User: What surface does this 69-residue minibinder cover on its target, an N-acetyltransferase domain-containing protein?

Target: MGWVLEGPVLEGALVRLEPLAHRHAADLAVAAEEDRGTYEFTWVPRADEVGRYVDEQLERAASGRLAPYAQISLATGRAVGATSYWEPRCWRSDDRLDAVEIGFTWLAASAQGTGINAEAKLLLFRNAFETWAVSRVDLKTDARNTRSRAAIQSVGAHYEGTLRNWSRSWAPGEEGRLRDSAIFSITAAEWPERRAHLEQRVARLAGRSQVGATGEG

Starting binder: DEEIKARIRGMSLDELRDYLNRAILDARASRREGTEEARRNRLLSPGLFAFLLKETVRRHKEAAAAAGQ

The predicted pose of the binder on its target:
């Protein structure tokens, strides 16, 4: 019996990560329909499919292999997207979590570029490395998803390569096909330095939001 | 349909969100059951659901813009 992922509530200055539940469904439906222009390669449910989306993620969670989250904007009190831990790997023993993936990540267009993603990653990496004591956190995305690749690199993850036919495609017209996936990681040895950089990035992005807020007409 | 739309137009942001959440859960339950009775007992028709969603998104975008000023 391997590790059972149980995601604690994680809270920063910009975002709170709450375990995904059906109470988030309306917020997620609104978030998903706000502007879908950046979702070409990502599973983001349409509003009438959010119930199924939550069910599927909770079913994976019941198996212990996924810890799904809603991303709550502290500025608005609304769920503005999702993210998850998944793919626990216990290579050395059944009671030691060696590695975990962060995935199933999306944000409403209005929440992109606000520091929410950077802080969500800070919270997730910190819990994984400092509480769960993993040796590795990895992330993957469709190799064609240049926006996602840039976002992953911006939080300090190292590009390891592109795996061919690695994971299902979410791109329109590719139902039933596999994609090439770009793989990124942070290791435990790197985490102290990566933490410092990510904290600075979150502070800078939060400061930009403060400047924008003072520009009242 | 117009009576329901009028009710939706009169709702607060919190009421819209709560109503939309119930409509989403209802639509999900109906699909999983797949029965004629479940379809007849839906909270909202597809057209009213679309209206509720559009109104909810519009109102939330307006509130966010106002809060940013």
């Amino acid at each position: 019996m391997g590790w059972v992922l149980e995601g604690p509530v994680l809270e920063g200055a910009l975002v709170r990560l709450e375990p995904l539940a059906h109470r988030h469904a309306a917020d997620l439906a609104v978030a998903a329909e706000e502007d879908r222009g950046t979702y070409e390669f990502t599973w983001v449910p349409r509003a009438d499919e959010v119930g199924r989306y939550v069910d599927e993620q909770l079913e994976r969670a019941a198996s212990g292999r996924l810890a799904p989250y809603a991303q709550i904007s502290l500025a608005t009190g609304r769920a503005v997207g999702a993210t998850s831990y998944w793919e626990p790997r216990c290579w050395r023993s059944d009671d030691r979590l060696d590695a975990v993936e962060i995935g199933f990540t999306w944000l409403a267009a209005s929440a992109q570029g606000t520091g929410i993603n950077a802080e969500a990653k800070l919270l997730l990496f910190r819990n994984a490395f400092e509480t769960w004591a993993v040796s590795r956190v990895d992330l993957k995305t469709d190799a064609r998803n240049t926006r996602s690749r840039a976002a992953i690199q911006s939080v300090g993850a190292h590009y390891e390569g592109t795996l061919r036919n690695w994971s299902r495609s979410w791109a329109p017209g590719e139902e039933g096909r596999l994609r090439d996936s770009a793989i990124f990681s942070i290791t435990a040895a790197e985490w102290p330095e990566r933490r410092a950089h990510l904290e600075q990035r979150v502070a800078r992005l939060a400061g930009r939001s403060q400047v924008g807020a003072t520009g009242e007409g | 349909d117009e009576e329901i739309k009028a009710r939706i137009r009169g709702m607060s942001l919190d009421e819209l969100r709560d109503y939309l959440n119930r409509a989403i859960l209802d639509a999900r339950a109906s699909r999983r059951e797949g029965t004629e009775e479940a379809r007849r007992n839906r909270l909202l028709s597809p057209g009213l659901f679309a209206f509720l969603l559009k109104e909810t998104v519009r109102r939330h975008k307006e509130a966010a813009a106002a809060a940013g000023q």

Reply: It covers a mostly helical surface, where the target's small nonpolar Ala25, Ala26, Val30 and Ala47 lie among charged residues such as Asp27, Glu34, Asp55 and, on a loop, Arg78. The binder meets it with helices 2 and 4. All structures and outcomes here are computed predictions, with no experiment to confirm them. Each design is compared with the template, meaning the best design so far.

User: What does p.Arg17Ala do in helix 2?

Reply: It gives a poorer predicted binder, so the template stays. The binder's Arg17 forms a salt bridge with target Asp27 and rests against target Arg78, despite their like charges. Alanine yields no reliable pose, perhaps because a methyl group leaves that space unfilled.

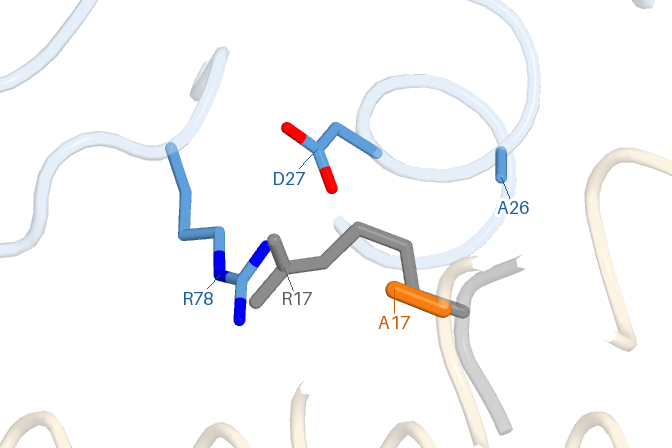
The p.Arg17Ala site, with the old side chain gray, the new one orange, and target Ala26, Asp27 and Arg78 blue. Here and below, any dashes link polar atoms that lie close in one sampled model; some don't hold up in repeat predictions, and the text doesn't count them.

User: And p.Arg17Phe?

Reply: Predicted affinity is higher, and this design becomes the template. The salt bridge goes, but the ring lies against target Ala26, Asp27, Val30 and Arg78. It probably helps by covering nonpolar surface while removing a positive charge from beside Arg78.

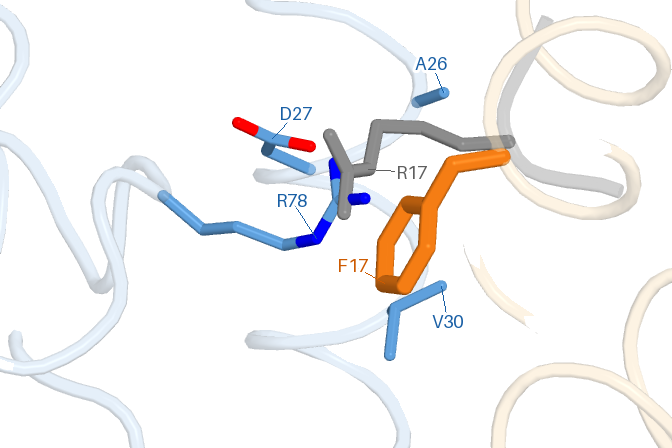
Mutation p.Arg17Phe beside target Ala26, Asp27, Val30 and Arg78.

User: How does p.Phe17Trp compare?

Reply: It is predicted to be severely damaging. Where phenylalanine fits between the target's helix and Arg78, tryptophan leaves the binder without a dependable placement. The double ring may be too bulky for the site, and Phe17 stays.

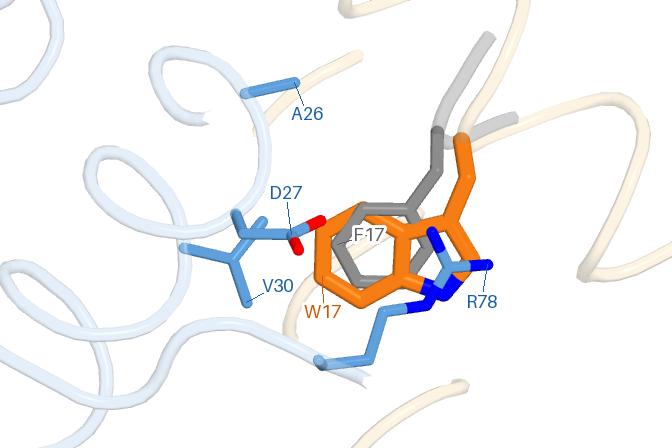
Target Ala26, Asp27, Val30 and Arg78 around p.Phe17Trp.

User: What about p.Arg31Trp, further along helix 2?

Reply: This design is a far poorer predicted binder and is set aside. In the template, the binder's Arg31 leans on target Arg52 and pairs with target Asp55. The variant's pose is uncertain, so it is only an inference that a large aromatic group suits this charged patch badly.

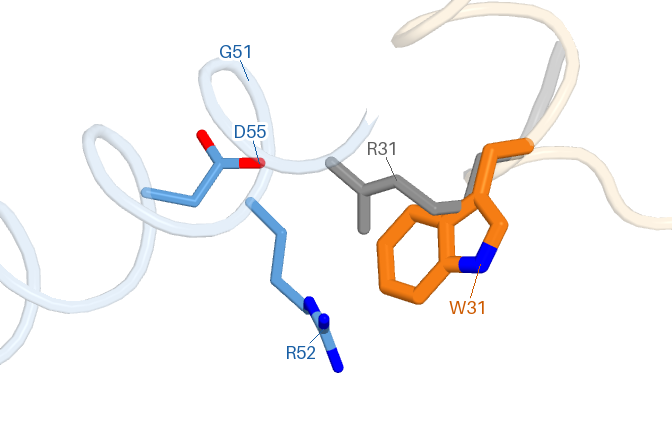
The p.Arg31Trp variant laid onto the template's pose, with target Gly51, Arg52 and Asp55.

User: What happens with p.Ala64Arg in helix 4?

Reply: The mutation is predicted to be advantageous and is carried forward. Alanine has no consistent contact, whereas arginine forms a salt bridge with target Glu34 and touches target Ser110. Meanwhile, the binder's Lys61 loses its packing and backbone hydrogen bond with Glu34. The reach of a longer polar side chain seems to outweigh that loss.

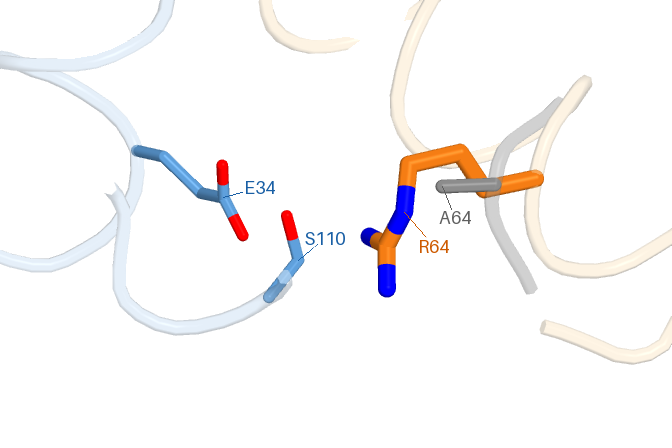
Mutation p.Ala64Arg with target Glu34 and Ser110.

User: How does p.Phe17Lys fare?

Reply: Predicted affinity is much lower, so the template keeps Phe17. No trustworthy pose emerges with lysine. A flexible, charged chain presumably cannot replace the ring against target Ala26 and Val30, and it would return positive charge to the vicinity of target Arg78.

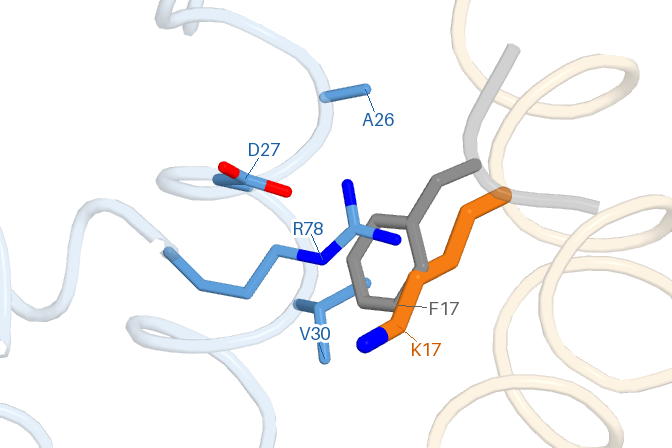
A view of p.Phe17Lys with target Ala26, Asp27, Val30 and Arg78.

User: What is the effect of p.Phe49Leu?

Reply: The result is a much poorer predicted binder, and Phe49 stays. From helix 4, that ring covers target Ala47 and Asp48, while leucine keeps no regular contact. The binder's Leu53 also loses target Glu33, although its Lys61 regains target Glu34. Being nonpolar appears insufficient here without the ring's reach and flat face.

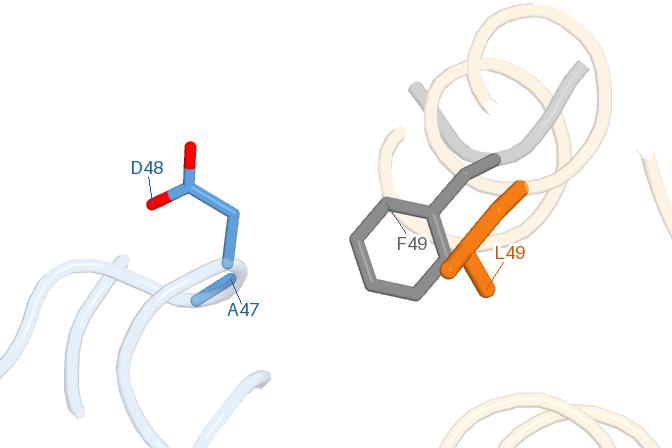
Mutation p.Phe49Leu next to target Ala47 and Asp48.

User: And p.Leu53Val, one helical turn along?

Reply: This is a better predicted binder and the new template. Leucine touches target Ala29, Glu33 and Ala47, and valine keeps Glu33 and Ala47. Elsewhere, the binder's Ile24 gains contact with target Val50, and its Asn21 loses a hydrogen bond to the backbone of target Ala26. The smaller side chain may let the helices settle differently, but the contacts do not clearly explain the gain.

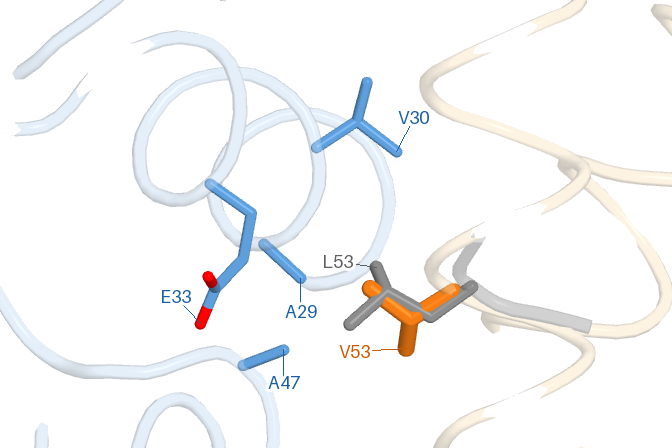
Target Ala29, Val30, Glu33 and Ala47 around p.Leu53Val.

User: What does p.Val53Ser do?

Reply: It is predicted to be damaging, so valine remains. Valine sits against target Glu33 and Ala47, whereas serine only grazes Ala47. Taken with the leucine result, this suggests that the position favors a compact side chain with enough nonpolar bulk to pack.

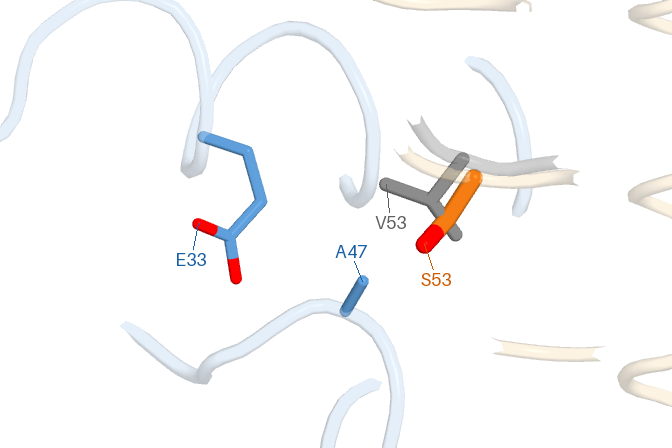
Mutation p.Val53Ser with target Glu33 and Ala47.

User: What about p.Leu25Asp in helix 2?

Reply: It is predicted to be tolerated, with little change, and the template stays. Leucine's contact with target His22 disappears, and aspartate finds no lasting partner. The binder's Asn21 recovers its hydrogen bond to the backbone of target Ala26. Either that compensates, or the leucine contact contributes little.

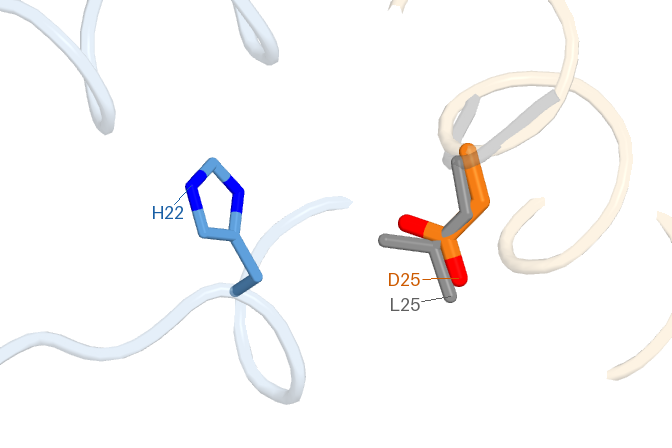
Mutation p.Leu25Asp near target His22.

User: How does p.Phe17Asp turn out?

Reply: Predicted affinity is far lower, and the mutation is dropped. Aspartate forms a salt bridge with target Arg78 but gives up the ring's packing on target Ala26, Asp27 and Val30. The binder's Asp14 loses its own bridge to Arg78, and its Leu25 leaves target His22, while its His60 gains contact with Arg78. The new charge pair seems merely to replace an existing one, at the cost of nonpolar coverage.

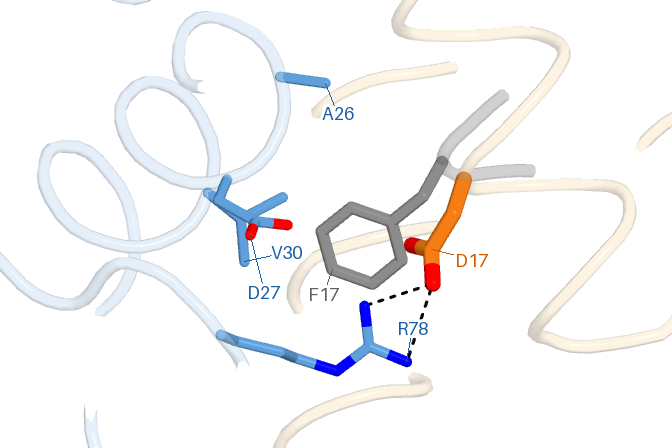
A view of p.Phe17Asp with target Ala26, Asp27, Val30 and Arg78.

User: And p.Val57Arg in helix 4?

Reply: This mutation is predicted to be strongly damaging and is not kept. The binder's Val57 rests on target Val30, and with arginine the complex has no convincing arrangement. Although acidic target residues lie nearby, a long charged chain probably fits poorly into this nonpolar contact.

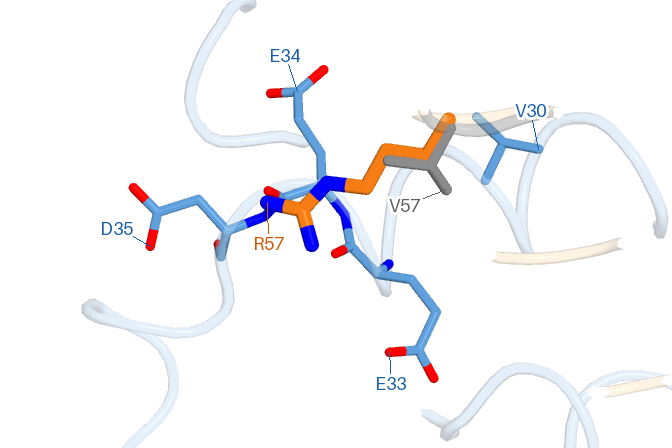
The p.Val57Arg variant laid onto the template's pose, with target Val30, Glu33, Glu34 and Asp35.

User: What does p.Gln69Asn do at the binder's C-terminus?

Reply: Predicted affinity is essentially unchanged, and the template keeps glutamine. This loop residue only brushes target Ala75 and Thr76, and asparagine holds no steady contact. The binder's Leu25 also loses target His22. A loosely engaged chain end plausibly has little to lose from a shorter side chain.

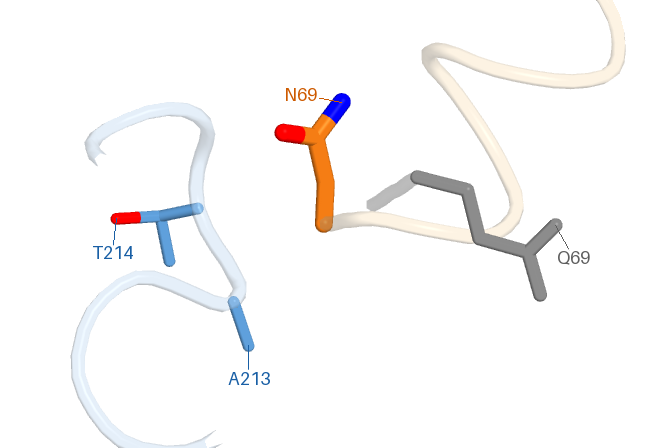
Mutation p.Gln69Asn, with the old binder laid onto the new pose and target Ala213 and Thr214 drawn.

User: What happens with p.Leu20Glu in helix 2?

Reply: The design is a far poorer predicted binder, so Leu20 stays. Leucine lies on target Ala26. With glutamate the binder adopts a different pose, in which the new residue touches target Ala21 and hydrogen bonds to the backbone of target His22. The cost of burying a charge against alanine may be what disfavors the original pose.

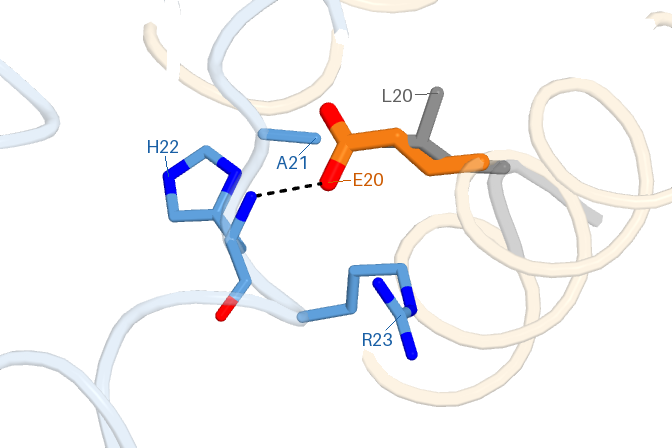
Mutation p.Leu20Glu, with the old binder laid onto the new pose and target Ala21, His22 and Arg23 drawn.

User: How does p.Arg31Glu fare?

Reply: It is predicted to be advantageous and enters the template. The binder's Arg31 at this stage sits close to the like charge of target Arg52, and glutamate turns that likely repulsion into a salt bridge. The binder's Asn21 also gains hydrogen bonds to the backbone of target His22 and Ala26, its Arg28 trades target His22 for Gly51, and its Ile24 loses target Val50. Charge matching, which tryptophan cannot offer, is a plausible reason for the gain.

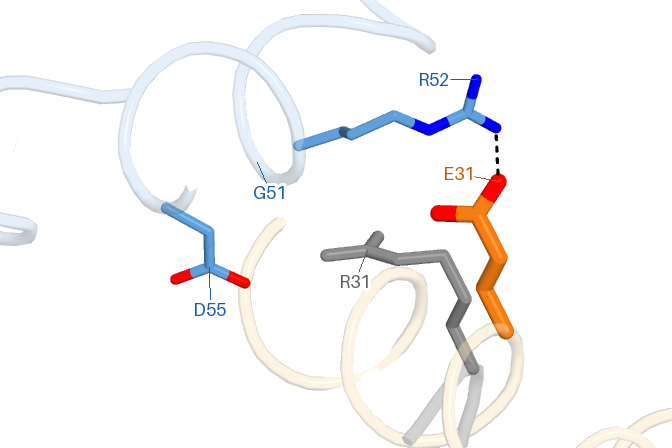
Target Gly51, Arg52 and Asp55 beside p.Arg31Glu.

User: And p.Arg64Gln?

Reply: Predicted affinity is about the same, so Arg64 stays. In this template, arginine touches target Ser110 without its earlier salt bridge, while glutamine hydrogen bonds to target Glu34 and Ser110. Length and polarity may therefore matter more here than positive charge.

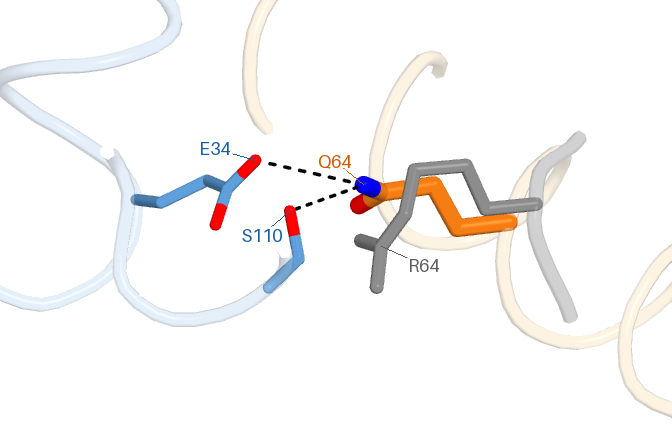
Mutation p.Arg64Gln with target Glu34 and Ser110.

User: Which design ranks highest overall?

Reply: The one carrying p.Arg17Phe/p.Arg31Glu/p.Leu53Val/p.Ala64Arg. It is a far better predicted binder than the start, and its interface is modelled with confidence.

Its sequence: DEEIKARIRGMSLDELFDYLNRAILDARASEREGTEEARRNRLLSPGLFAFLVKETVRRHKEARAAAGQ

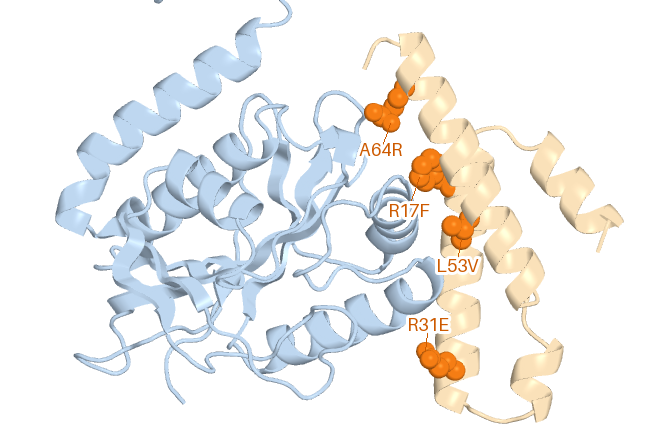
The whole final complex, with the target pale blue, the binder pale orange, and side chains that differ from the start as orange spheres.

User: What does this target want from a binder?

Reply: The predictions favor a well-fitted nonpolar core over target Ala26, Val30 and Ala47. On the binder, that means phenylalanine at 17 and 49, leucine at 20, and compact valine at 53 and 57.

Around the core, they favor complementary polar groups: an acid at binder position 31 facing target Arg52, and a long polar side chain at 64 reaching target Glu34 or Ser110. The modelled interface also pairs binder Asp14 with target Arg78, and binder Arg28 and Arg32 with target Asp55, though no mutation tests these directly. Binder positions 25 and 69 tolerate the changes tried.

The predictions argue against charges at binder positions 17, 20 and 57, tryptophan at 17 or 31, and cutting back to alanine at 17, leucine at 49 or serine at 53.